Nanobody variants against a TTHB210-like domain-containing protein

The target, a TTHB210-like domain-containing protein: MNRQLAAASLLVILTASVVEAQTSPAPSGPPPRGFKRVSDLVKIPRFLPGLGALYVRPETLPVGPFLAYDRRGRRVSTIYMIPVEDIGNRKKFDLAGFAGRNDHVSIYFNEGHPGVEMPHYHVVIWHVNKAGEARVAK

The starting nanobody, numbered sequentially along the chain: QWQLVESGGGLVQAGGSLRLSCTASGFTVSDYAMGWYRQTAGNEREWVAMIFYDGETEYADSVKGRFTISRDNAKNTVYLQMNSLKPEDTAVYYCAAWEFSRSWRWHWGQGTPVTVSS

The two are predicted to dock like this:
């Protein structure tokens, strides 16, 4: 292999700059068209420690997806809220995937809160690594 | 075991002021987001104010400019100073602590009633 092909192979491996761009949080900016800030729909704080600033298309309530942003306007997770009653009734959900980085998923119970008052599970698709959860922890 | 105890509620004339207190035990108030909610009969609890771990504050639009949340870490206590009170502010006021479990889990006090007469 000549030195130029080895350098080109390193540049192909160094498309890590492209991979790094793909693993970076979504750029700052408004949520996609049709998404409304959840704090404008229900009386909750504009930022929720542990979750972030949340946006949803109202017609998809209660399930979502909810888009979660850190305090700098960067996307950190996508959240679905799955009612316990629907799980008990064995309802099938076809939830949209996310084309960008999907690092890990957290699933946990919630007994109900403003906006989704029945018992449900949060299914949190994190677009940042475990350490990156700190960006919305507080 | 987390506990929150509110005090300072009562009857006040419109335009008056009250200061509510919330003393916490079982945890340190500066480690968590702390807030105040209020509730009228037959309605859901409504968020009023929040103070974050770093001391930043946020207010519902209906109280912004009239209410101030603060904390005294030495007393493990959170306050709500309520000025320019209106009859619409009549409610039971609850202190709340937000546990960062990603479950939207609120720990609530017993509530302190506030009545604003016109």
């Amino acid at each position: 292999m000549n030195r130029q092909l080895a350098a080109a192979s390193l540049l192909v491996i160094l498309t890590a700059s492209v991979v790094e761009a793909q693993t970076s949080p979504a750029p700052s900016g408004p949520p996609p068209r049709g998404f409304k800030r959840v704090s404008d729909l229900v009386k909750i704080p504009r930022f929720l420690p542990g979750l972030g600033a949340l946006y949803v298309r109202p017609e998809t309530l209660p399930v979502g997806p909810f888009l979660a942003y850190d305090r700098r306007g960067r996307r950190v997770s996508t959240i679905y809220m799955i009612p316990v009653e629907d799980i008990g009734n064995r309802k099938k959900f076809d939830l949209a995937g996310f084309a960008g980085r999907n690092d890990h998923v957290s699933i946990y119970f919630n007994e109900g809160h403003p906006g989704v008052e029945m018992p449900h599970y949060h299914v949190v698709i994190w677009h940042v690594n475990k350490a990156g959860e700190a960006r919305v922890a507080k | 075991q987390w506990q929150l105890v509110e005090s300072g509620g009562g009857l006040v004339q419109a335009g008056g002021s009250l200061r509510l207190s919330c003393t916490a035990s079982g945890f340190t108030v500066s480690d968590y987001a702390m807030g105040w909610y209020r509730q009228t009969a037959g309605n859901e609890r409504e968020w009023v104010a929040m103070i974050f771990y770093d001391g930043e504050t946020e207010y519902a639009d209906s109280v912004k400019g009239r209410f101030t949340i603060s904390r005294d870490n030495a007393k493990n206590t959170v306050y709500l100073q309520m000025n320019s009170l209106k009859p619409e502010d009549t409610a039971v006021y609850y202190c709340a602590a937000w546990e960062f479990s990603r479950s939207w889990r609120w720990h609530w006090g017993q509530g302190t009633p506030v009545t604003v007469s016109s």

All structures and outcomes here were computed from models of the binding interface, and none was measured.

Design 1. By the model's reckoning, the F52D variant was a weaker binder than the starting nanobody, our first template. The swap replaced an aromatic ring in CDR2 with a short, negatively charged side chain. Neither version could be placed on the target with confidence, so there were no contacts to explain the difference. We kept the template.

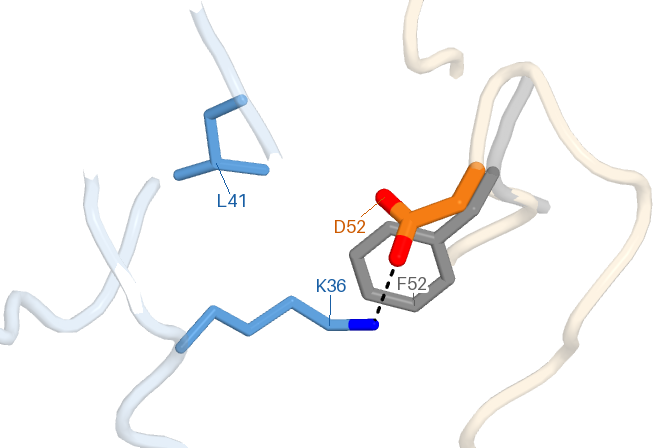
F52D is shown near target K36 and L41, with the old binder laid onto the new pose, the old side chain gray, the new one orange and target residues blue. The close-ups each come from a single predicted structure, whose polar contacts are dashed; a bond that most other predictions lack is treated as absent in the text.

Design 2. With D31E+S101E, the binder was predicted to hold the target more avidly. Unlike the template, it settled into a defined pose. In CDR1, the longer acid E31 made a backbone hydrogen bond to target K138, while E101 in CDR3 found no lasting partner. Neither glutamate formed a salt bridge with the target, and because they arrived together, neither could take the credit alone. This became the template.

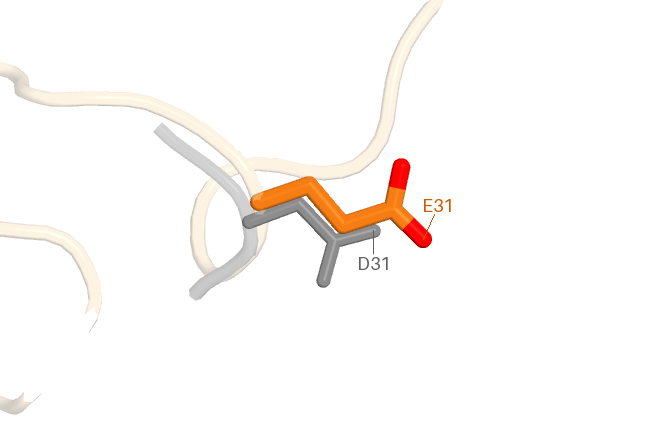
The D31E swap is shown, with no target residue near enough to draw.

Design 3. For E58Q, the computed binding verdict was unfavorable. In the template, E58 of CDR2 lay against target R46, formed a salt bridge with it and hydrogen-bonded to its backbone. Glutamine has nearly the same shape but no charge, and with it the pose became uncertain. That suggested the charge pairing helped to position the nanobody. E58 stayed.

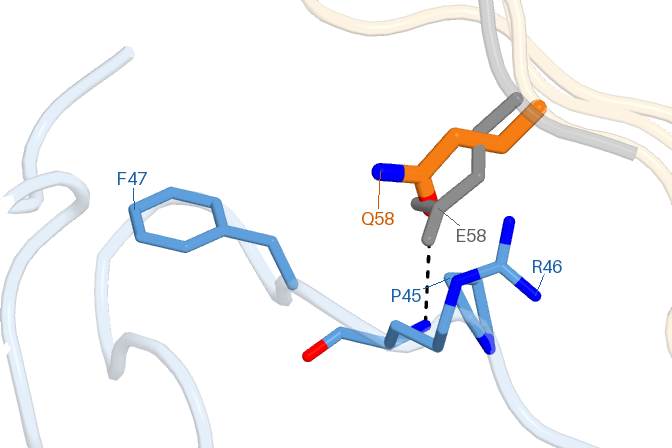
E58Q is shown with target P45, R46 and F47.

Design 4. Where F52D+W104L was made, predicted affinity fell steeply. The binder's F52 had rested against target F47, P49 and R71. Its W104, in CDR3, had nestled among target G50, L51, Y108 and H122 and made a backbone hydrogen bond to N110. With both aromatic side chains gone, no reliable pose remained. Lost packing was a likely cause, though the share of each swap could not be separated. The template stood.

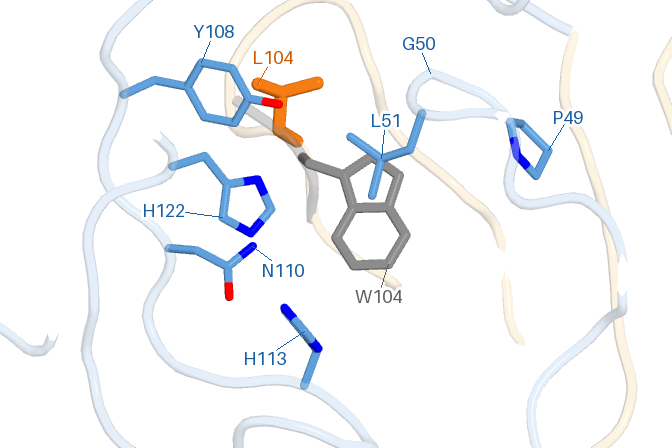
W104L is shown with the variant laid onto the earlier design's pose, among target P49, G50, L51, Y108, N110, H113 and H122.

Design 5. The model rated F100T+S103G a stronger binder than the template. Both swaps trimmed CDR3. F100 had lain against target P49, G50 and A137, whereas T100 held no steady contact. S103 had grazed target Y108 and F109, and G103 grazed only Y108. Elsewhere, binder W98 gained packing on target L48 and L51, and binder W106 on target P45. Meanwhile, binder E46 lost its salt bridge to target K43, and binder F52 left target F47 and R71. Perhaps the slimmer loop let its tryptophans reach the nonpolar surface. Both swaps entered the template.

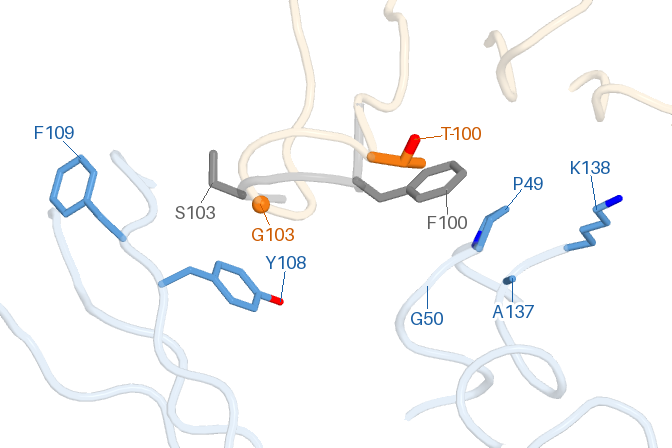
F100T+S103G is shown with target P49, G50, Y108, F109, A137 and K138.

Design 6. With F52E, the binder was expected to grip the target far less avidly. The ring of F52 had been sitting against target P49, a common pairing of aromatic and proline. With glutamate there, the model found no convincing placement, plausibly because a charge is costly to bury against a nonpolar ring. We kept F52.

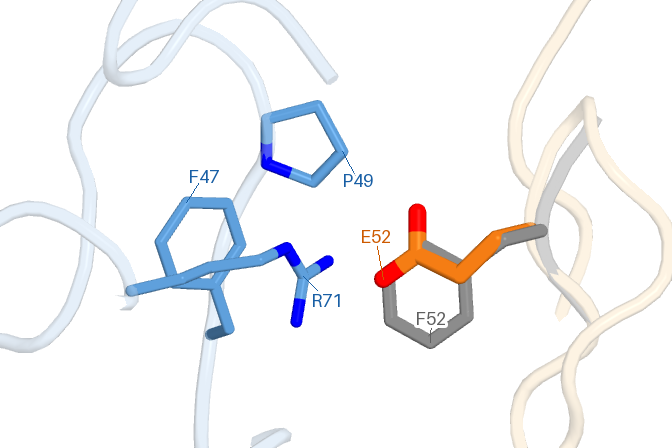
F52E is shown near target F47, P49 and R71, with the variant laid onto the earlier design's pose.

Design 7. For Y53T, the modelled binding verdict was favorable. This CDR2 tyrosine had leaned on target K138, which the smaller threonine only brushed. The ring was apparently dispensable, but the contacts did not explain why removing it helped. T53 was carried into the template.

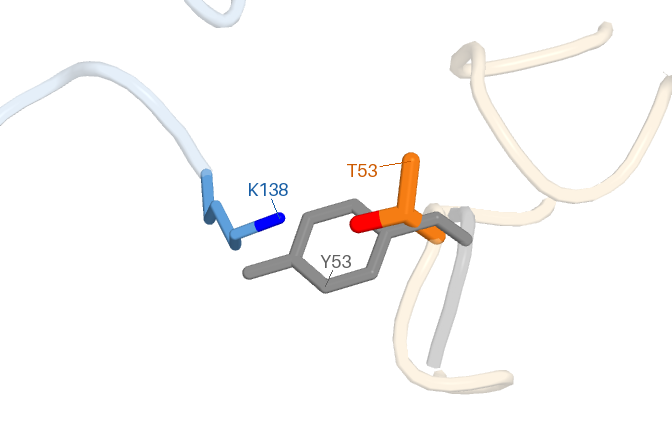
Y53T is shown beside target K138.

Design 8. Where F52T was made, predicted affinity was roughly preserved. Threonine gave up the packing on target P49 and only skimmed target R71. Salt bridges appeared between binder D54 and target K138, and between binder E58 and target R71. Binder W98 gained target P45 while losing L48, L51 and its hydrogen bond to the P49 backbone. The new charge pairs may have offset the lost packing. With no clear gain, the template was unchanged.

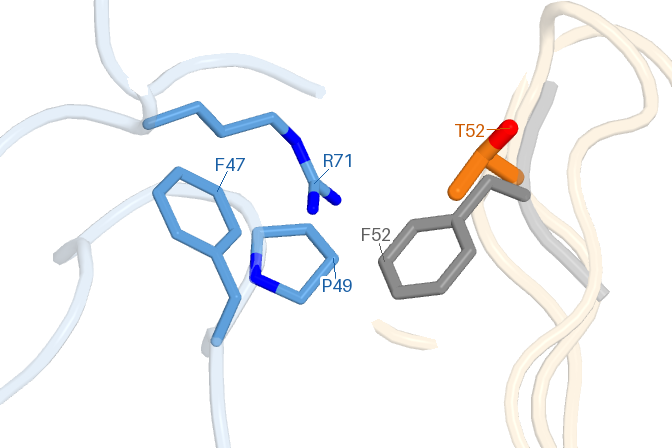
F52T is shown with target F47, P49 and R71.

Design 9. By the model's reckoning, F52L+T53E was a far weaker binder than the template. Before the swaps, F52 had pressed on target P49 and T53 had lightly touched target K138. Afterwards there was no trustworthy pose. A glutamate near a lysine might look attractive, but nothing here supported such a pairing. Neither swap was kept.

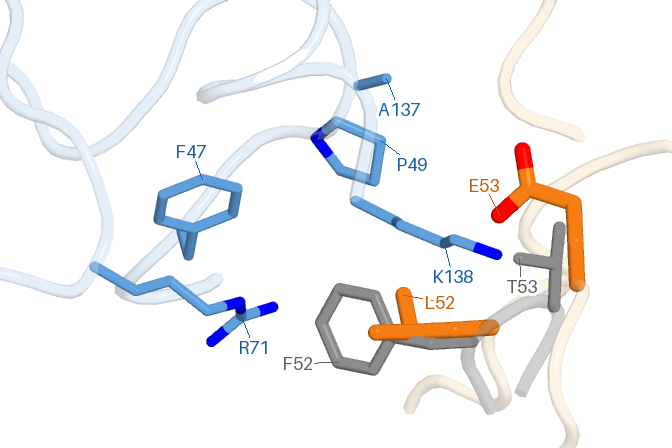
F52L+T53E is shown with target F47, P49, R71, A137 and K138.

Design 10. With F52L alone, the nanobody was predicted to bind less avidly. Leucine, hydrophobic but not flat, made only glancing contact with target P49 and R71. Binder W98 lost target L51, and binder W106 lost target P45. In exchange, binder E58 paired with target R71, and binder W104 reached target L48 and the P49 backbone, apparently without making up the loss. The drop was smaller than in design 9, implying that T53E had done additional harm there. The template stayed.

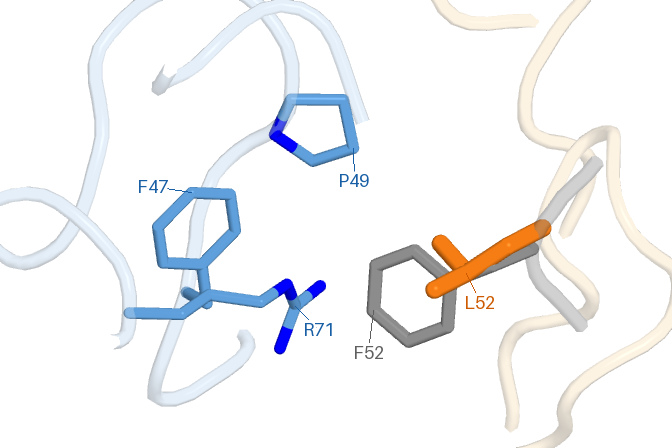
F52L is shown with target F47, P49 and R71.

Design 11. For E58Q+T100W, the predicted binding verdict was unfavorable. E58 had rested on target R46, whereas Q58 lay against target F47 and hydrogen-bonded to its backbone. T100 had just reached target P49, whereas W100 settled on K138. Binder F52 gained target F47 and K138, and binder T53 bonded to the K138 backbone, but binder W98 lost target L48, L51 and its hydrogen bond to P49. Since E58Q had already fared poorly alone, the bulky tryptophan could not be singled out. We kept neither swap.

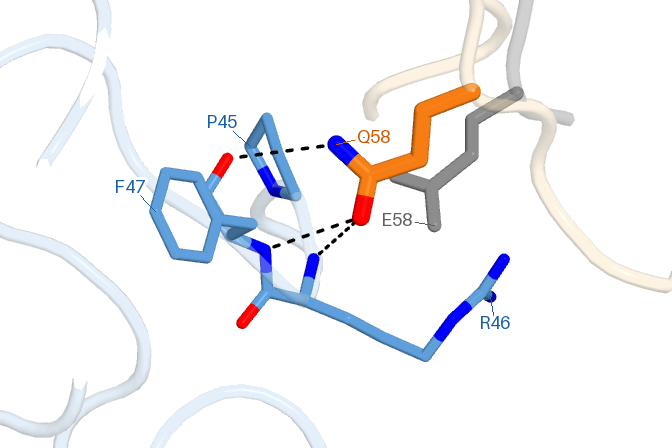
E58Q is shown beside target P45, R46 and F47.

Design 12. Where W98V was made, computed affinity held about level. This CDR3 tryptophan had covered target L48, P49 and L51 and hydrogen-bonded to the P49 backbone, while valine scarcely reached P49. Binder W106 also lost target P45. However, binder W104 picked up target L48, binder E46 regained its salt bridge to target K43, and binder E58 bonded to the backbone of target R46. These gains seemed to compensate, so a residue rich in contacts proved replaceable in the model. The template retained W98.

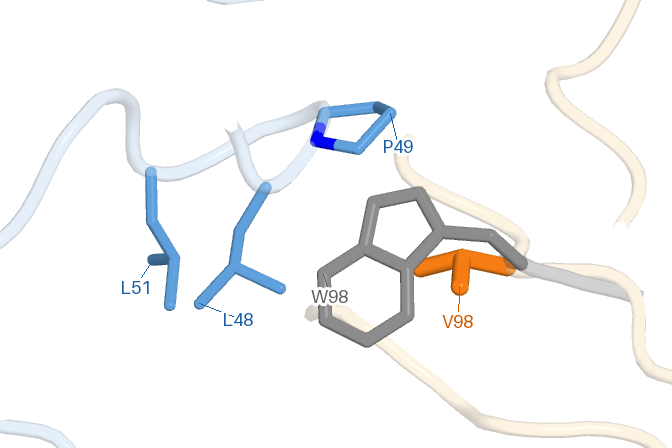
W98V is shown with target L48, P49 and L51.

Design 13. The model judged G103L a far weaker binder than the template. Glycine had lightly touched target Y108, and leucine made similarly faint contact with Y108, F109 and N110, so the contacts did not account for so large a fall. Possibly the loop needed a small or flexible residue here to seat the neighboring W104. G103 stayed.

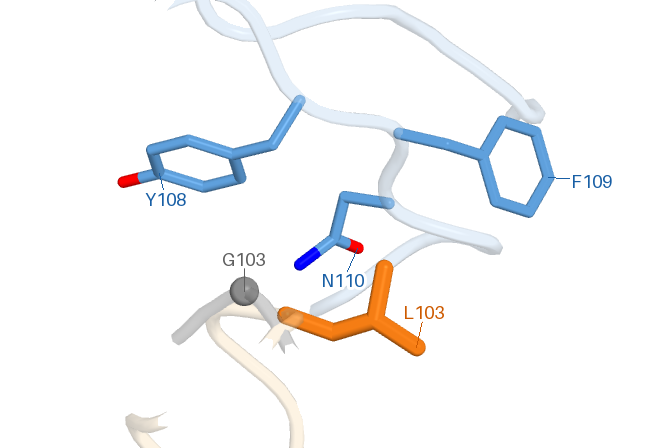
G103L is shown with target Y108, F109 and N110.

Design 14. With F52H, the binder was expected to hold the target less avidly. Histidine offered a smaller, more polar ring, and it only brushed target P49, R71 and K138, where phenylalanine had sat firmly on P49. Contact with target L48 and the hydrogen bond to the P49 backbone passed from binder W98 to W104. W104 also gained target H113, while W98 lost target L51. An aromatic ring alone seemed insufficient, and the template stood.

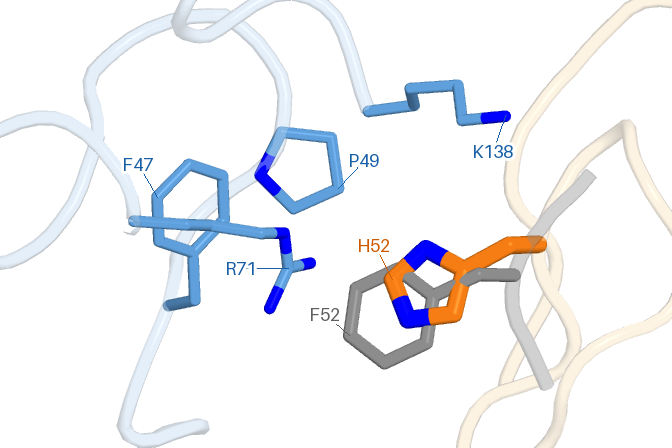
F52H is shown with target F47, P49, R71 and K138.

Design 15. Where W106L was made, predicted affinity climbed sharply. This CDR3 tryptophan had lain on target P45, whereas leucine merely grazed target P114. Binder W98 took over P45, giving up target L48, L51 and its hydrogen bond to P49. Binder T100 gained target G50, and binder W104 gained target L48. Removing bulk may have let the whole loop fit better, although similar shifts of W98 and W104 had appeared earlier without benefit. This became the template.

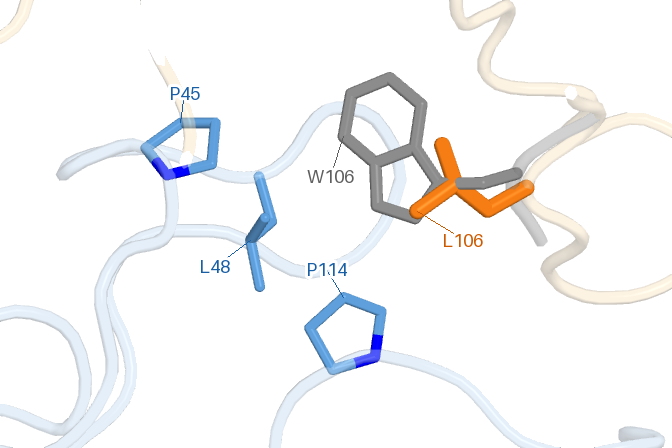
W106L is shown with target P45, L48 and P114.

Design 15 was the best overall. It carried D31E+Y53T+F100T+S101E+S103G+W106L, had a confidently modelled interface, and was predicted to bind far better than the starting nanobody.

Its sequence: QWQLVESGGGLVQAGGSLRLSCTASGFTVSEYAMGWYRQTAGNEREWVAMIFTDGETEYADSVKGRFTISRDNAKNTVYLQMNSLKPEDTAVYYCAAWETERGWRLHWGQGTPVTVSS

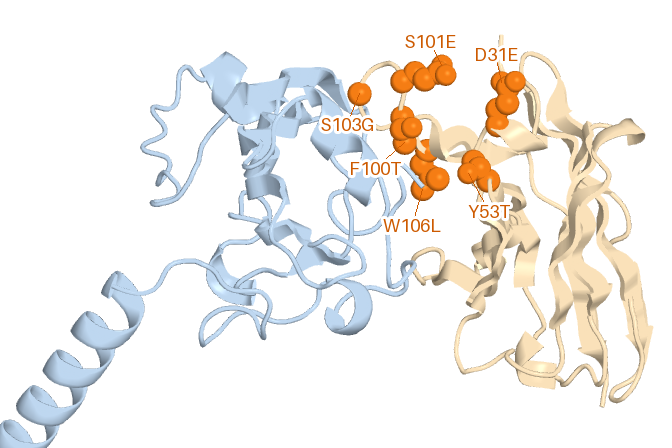
The whole final complex is shown with the target pale blue, the binder pale orange and side chains that differ from the start as orange spheres.

So what did this target want? The predictions favored nonpolar cover for its loop from I44 to L51, supplied by binder A33, W47, M50, F52, W98, T100 and W104. The large ring of W104 reached furthest, joining target L48, G50 and L51 to Y108, H113 and H122, although it was never swapped alone. Binder framework residues Y37 and W108 covered target P114. Complementary charges completed the site: binder E46 met target K43, binder E58 and D61 met target R46, and binder R105 met target E111.

On the binder, the predictions favored keeping an acid at 58, tryptophan at 104 and phenylalanine at 52, where only threonine did about as well. They preferred threonine at 53 and leucine at 106 to large aromatics, favored threonine at 100 together with glycine at 103, and tolerated valine at 98. They argued against acids, leucine or histidine at 52, glutamate at 53 (at least beside L52), glutamine at 58, and the bulk of leucine at 103.